# A nanobody against a Conidiobolus homeobox protein

Our target is a homeobox-domain-containing protein from Conidiobolus coronatus.

Target sequence: MNGRLRSRSQSKSFLPRRKRVTTKQLQVLNEQFKKNPFPSIEQRSKLSDILDISAKSIQIWFQNKRQTIRNNY

Starting nanobody, numbered sequentially: QVQLVESGGGLVQAGGSLRLSCAASGISLDFFDMAWYRQDPGKQRALVARISSKGSAYYDDSVKGRFTISRDNAKNTVHLQMNSLKPEDTAVYYCNARLYLLDNQYWGQGTQVTVSS

Every structure and binding outcome here is computed rather than measured.

## p.Asn104Tyr

We begin with p.Asn104Tyr. Predicted verdict: an impaired binder. Asn104, in the binder's CDR3, rests against target Lys35. Tyrosine gives no reliable pose, perhaps because its ring is too bulky here.

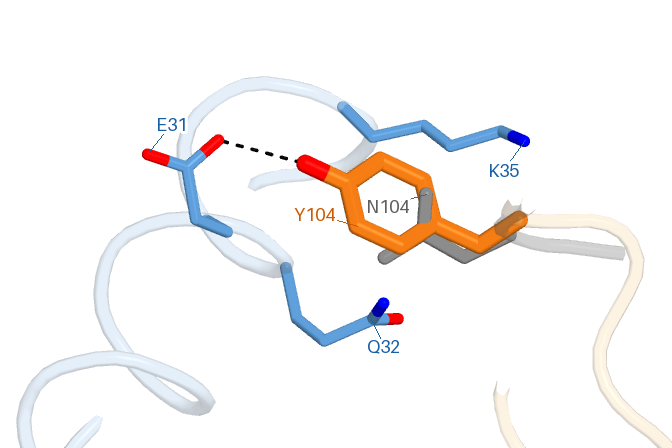
p.Asn104Tyr near target Glu31, Gln32 and Lys35, with the old side chain gray, the new orange and target residues blue. Here and below, any dashes link polar atoms that lie close in one sampled model; the text counts only contacts that most of the models share.

## p.Ile27Val + p.Leu99Tyr + p.Leu101His

With p.Ile27Val + p.Leu99Tyr + p.Leu101His, predicted association deteriorates. The original side chains lie against target Glu31, Gln32 and Lys46, respectively. The variant cannot be placed confidently, and we cannot single out a culprit.

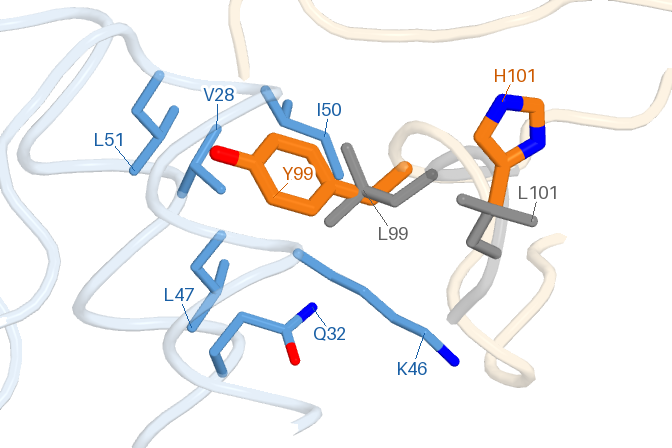
p.Leu99Tyr and p.Leu101His overlaid on the earlier pose, near target Gln32, Lys46 and Ile50.

## p.Gly26Arg + p.Asn104Thr

Our model estimates that p.Gly26Arg + p.Asn104Thr greatly boosts binding. Binder position 26, in CDR1, only grazes target Gln27 before and after. Thr104 trades packing on target Lys35 for a hydrogen bond to target Gln32, while binder Leu99 reaches target Val28 and binder Asp103 picks up Lys35. A compact hydroxyl-bearing residue may seat the loop better, although neither substitution is isolated. Both carry forward.

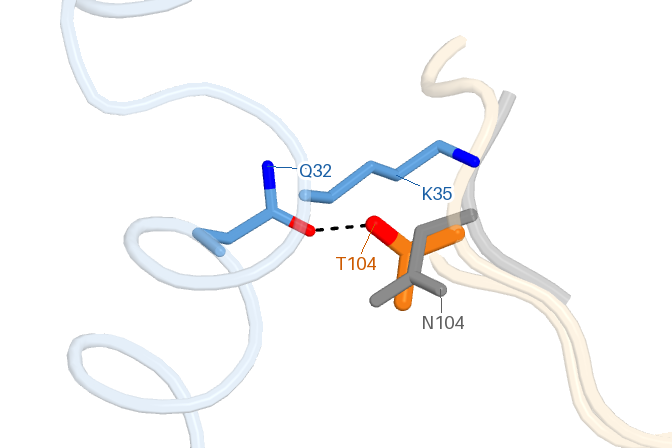
p.Asn104Thr beside target Gln32 and Lys35.

## p.Phe31Val + p.Leu99Ile + p.Leu101Ile

Next comes p.Phe31Val + p.Leu99Ile + p.Leu101Ile. Predicted hold on the target: much looser. Binder Phe31 spans target Lys24, Gln25, Val28, Ile50 and Leu51. Binder Leu99 covers target Val28, Gln32 and Ile50, and Leu101 meets target Lys46. The replacements remain hydrophobic, yet no convincing pose emerges, suggesting that size and branching matter too.

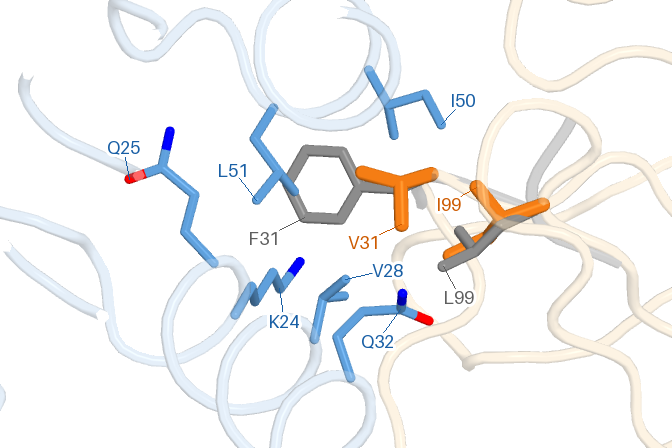
p.Phe31Val and p.Leu99Ile overlaid on the earlier pose, near target Val28, Ile50 and Leu51.

## p.Ser28Ala

Applied to the running best, p.Ser28Ala yields a tighter predicted binder. Both serine and alanine pack against target Lys24 and hydrogen-bond through the backbone to target Gln27. The hydroxyl looks dispensable, but these contacts don't explain the gain. We keep Ala28.

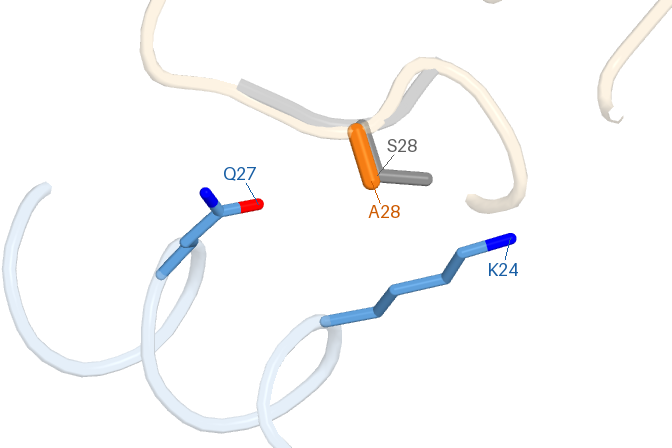
p.Ser28Ala beside target Lys24 and Gln27.

## p.Leu99Gly

For p.Leu99Gly, the predicted verdict is a severely impaired binder. Glycine removes the side chain lying against target Gln32 and Ile50, and the pose becomes uncertain. Leucine probably supplies important packing, and glycine may also loosen CDR3.

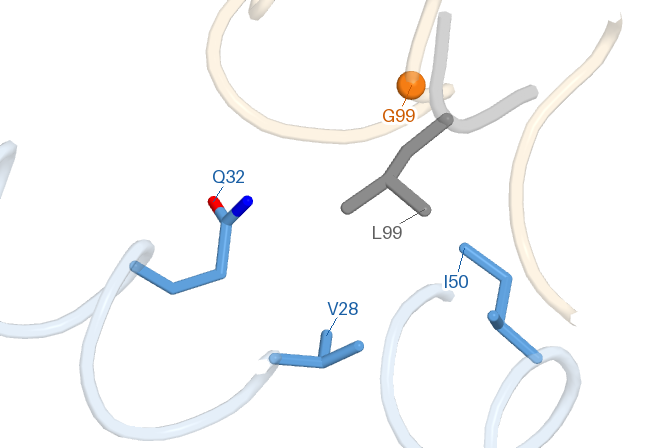
p.Leu99Gly near target Val28, Gln32 and Ile50.

## p.Arg26Gly + p.Phe32Tyr + p.Leu101Gly

With p.Arg26Gly + p.Phe32Tyr + p.Leu101Gly, modelled association weakens. Binder Gly26 turns a glancing contact with target Gln27 into a backbone hydrogen bond. Binder Tyr32 hydrogen-bonds to target Glu31, where phenylalanine only brushed target Val28.

But Gly101 gives up packing and a backbone hydrogen bond at target Lys46. Binder Val2 also leaves target Glu31, and binder Ile27 leaves target Gln27 and Val28. The new bonds apparently fail to cover those losses.

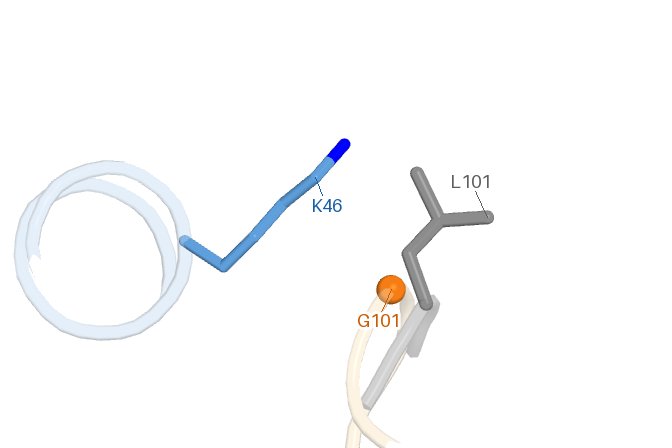
p.Leu101Gly beside target Lys46.

## p.Leu102Ala

Our model estimates that p.Leu102Ala sharply diminishes binding. Binder Leu102 nestles among target Gln43, Lys46, Leu47 and Ile50, whereas alanine makes no lasting contact. Binder Tyr100 settles onto Ile50, and binder Ile27 loses target Gln27. A methyl group is probably too short to reach this nonpolar patch.

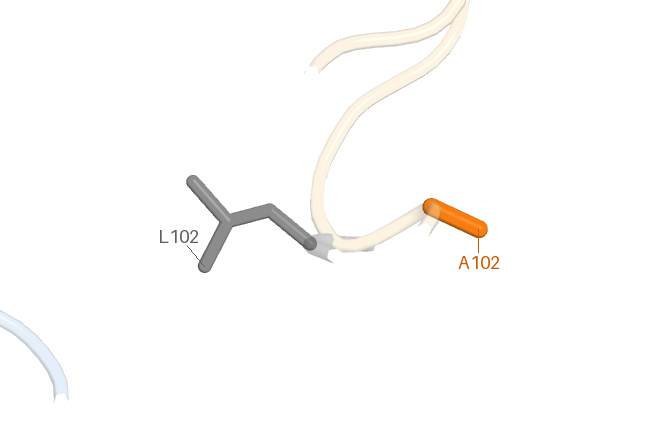
p.Leu102Ala, with the old binder overlaid on the new pose and no target residue close enough to draw.

## p.Ala28His + p.Leu99Pro + p.Tyr106Lys

Now take p.Ala28His + p.Leu99Pro + p.Tyr106Lys. Predicted hold: far looser. This disturbs binder Ala28 beside target Lys24 and Gln27, Leu99 against target Gln32 and Ile50, and Tyr106's hydrogen bond to target Glu31. Lysine could in principle pair with that glutamate, but no dependable pose remains, and any of these substitutions could be responsible.

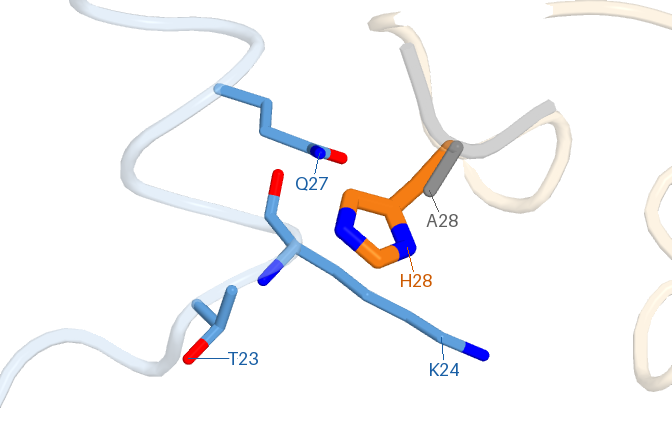
p.Ala28His overlaid on the earlier pose, near target Thr23, Lys24 and Gln27.

## p.Asp30Gly + p.Thr104Asn + p.Tyr106Glu

The combination p.Asp30Gly + p.Thr104Asn + p.Tyr106Glu yields a much looser predicted binder. It removes binder Asp30's salt bridge to target Lys24 and replaces the residues hydrogen-bonding to target Gln32 and Glu31. The complex is poorly defined; repulsion between binder Glu106 and target Glu31 may contribute.

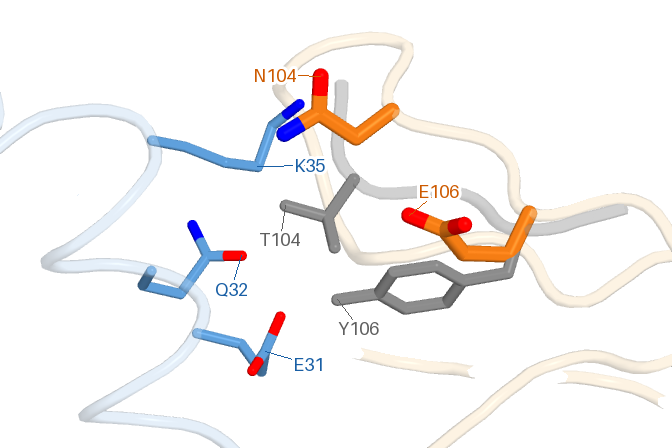
p.Thr104Asn and p.Tyr106Glu overlaid on the earlier pose, near target Glu31, Gln32 and Lys35.

## p.Ala57Thr + p.Tyr100Pro + p.Asp103Gly

For p.Ala57Thr + p.Tyr100Pro + p.Asp103Gly, the predicted verdict is an improved binder. Before and after, binder position 57 in CDR2 stays off the target, while 100 and 103 merely skim target Ile50 and Lys35. Their neighbours gain: binder Leu101 packs on Ile50, and Thr104 hydrogen-bonds to Lys35. Proline's rigidity and glycine's freedom may reshape CDR3 favorably, though we cannot divide the credit. All three carry forward.

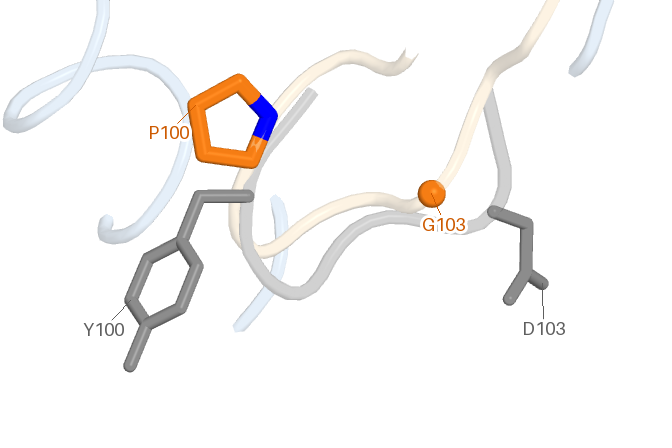
p.Tyr100Pro and p.Asp103Gly, with no target residue close enough to draw.

## p.Phe32Ile + p.Pro100Ile + p.Thr104Asp

With p.Phe32Ile + p.Pro100Ile + p.Thr104Asp, predicted association deteriorates badly. The isoleucines lose faint contacts with target Val28 and Ile50. Binder Asp104 packs and forms a salt bridge with target Lys35, replacing threonine's hydrogen bonds to Gln32 and Lys35.

Binder Leu101 gains target Gln32 and Leu47, and Leu102 gains Lys35, but Leu99 leaves target Val28 and Gln32, and binder Ile27 leaves target Gln27. The loop seems to shift at a cost the salt bridge cannot repay.

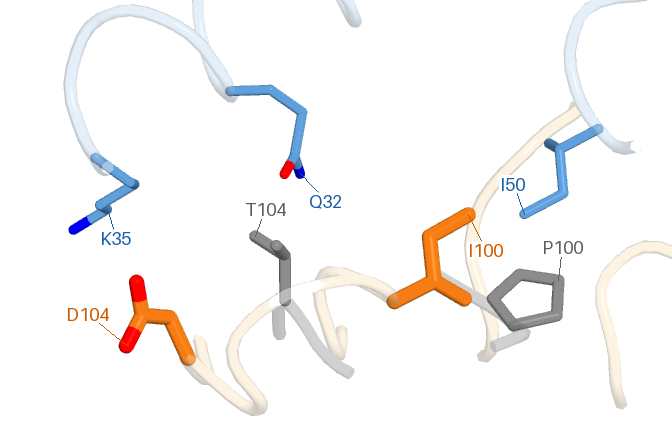
p.Thr104Asp and p.Pro100Ile near target Gln32, Lys35 and Ile50.

## p.Asp30Leu + p.Tyr106Phe

Our model estimates that p.Asp30Leu + p.Tyr106Phe greatly weakens binding. The binder loses the carboxylate pairing with target Lys24 and the hydroxyl bonding to target Glu31, and finds no trustworthy pose. At least one of these polar interactions probably matters.

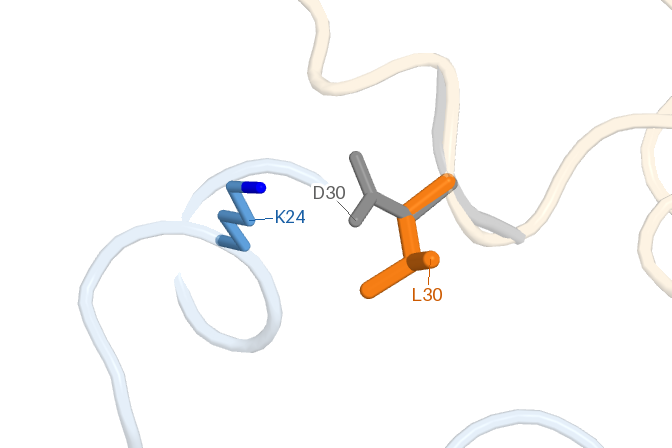
p.Asp30Leu overlaid on the earlier pose, beside target Lys24.

## p.Leu102Val

The substitution here is p.Leu102Val. Predicted hold: much looser. Valine keeps leucine's contacts with target Leu47 and Ile50 but loses Gln32, Gln43 and Lys46; binder Ile27 again leaves target Gln27. Together with alanine, this suggests the site needs leucine's reach.

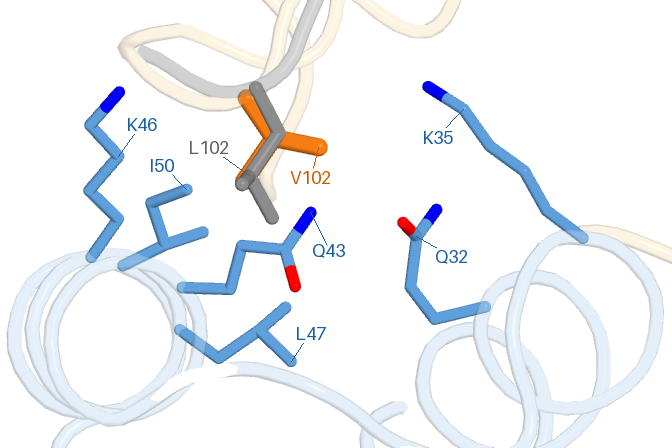
p.Leu102Val among target Gln32, Gln43, Lys46, Leu47 and Ile50.

## p.Asp30Glu + p.Leu101Gly

Applying p.Asp30Glu + p.Leu101Gly yields a binder predicted to be roughly equivalent to the running best, which stays. Binder Glu30 preserves the salt bridge to target Lys24, though not the packing. Gly101 exchanges packing on target Lys46 and Ile50 for a backbone hydrogen bond to Lys46. Binder Leu102 loses Ile50, but Pro100 moves onto it, possibly compensating.

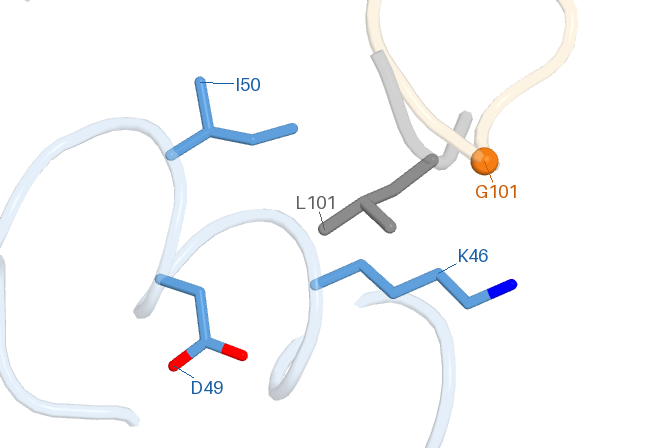
p.Leu101Gly near target Lys46, Asp49 and Ile50.

## p.Tyr58Asn + p.Leu101Gly + p.Gln105Glu

For p.Tyr58Asn + p.Leu101Gly + p.Gln105Glu, the predicted verdict is an equivalent binder, so the running best stands. Binder positions 58 and 105 make no steady target contact either way. Gly101 drops leucine's packing and only grazes target Lys46, while Thr104 loses its bond to target Lys35. Again binder Pro100 covers target Ile50, which may be why glycine is tolerated here; the weaker Gly101 variant earlier lacked that proline, among other differences.

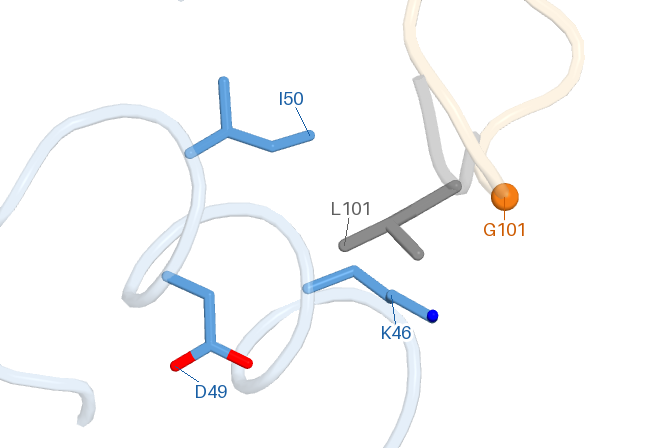
p.Leu101Gly beside target Lys46, Asp49 and Ile50.

## The resulting design

The overall best carries p.Gly26Arg + p.Ser28Ala + p.Ala57Thr + p.Tyr100Pro + p.Asp103Gly + p.Asn104Thr. It is predicted to bind far better than the start, with a confidently modelled interface.

Final sequence: QVQLVESGGGLVQAGGSLRLSCAASRIALDFFDMAWYRQDPGKQRALVARISSKGSTYYDDSVKGRFTISRDNAKNTVHLQMNSLKPEDTAVYYCNARLPLLGTQYWGQGTQVTVSS

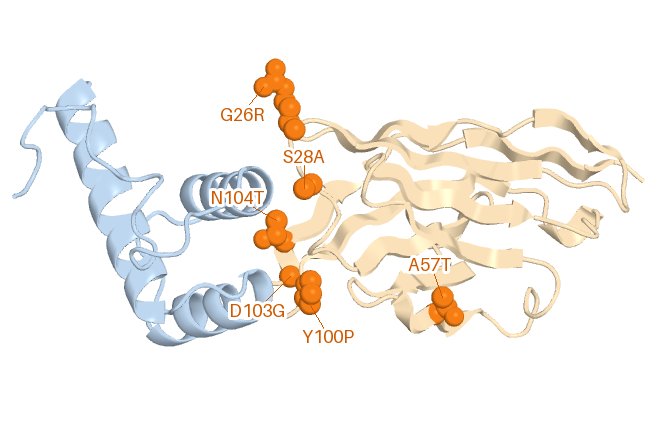
The final complex, with the target pale blue, the binder pale orange and side chains differing from the start as orange spheres.

So what does this helical surface want? The predictions favor hydrophobic packing around target Val28, Leu47 and Ile50, supplied by binder Phe31, Leu99 and Leu102. The evidence is clearest for the leucines, where shortening alone is very costly; Phe31 changes only in combination. Leu101 appears more negotiable when Pro100 is present.

Around that core, they favor an acidic binder residue at 30 for target Lys24, Tyr106 for target Glu31, and Thr104 for target Gln32 and Lys35, although support for each comes from combined substitutions. They also favor a small alanine at 28, and a CDR3 containing Pro100 and Gly103.

They disfavor trimming Leu99 or Leu102, placing bulky tyrosine at 104, stripping the polar groups from 30 and 106 together, and gaining a hydrogen bond or salt bridge at the expense of established packing.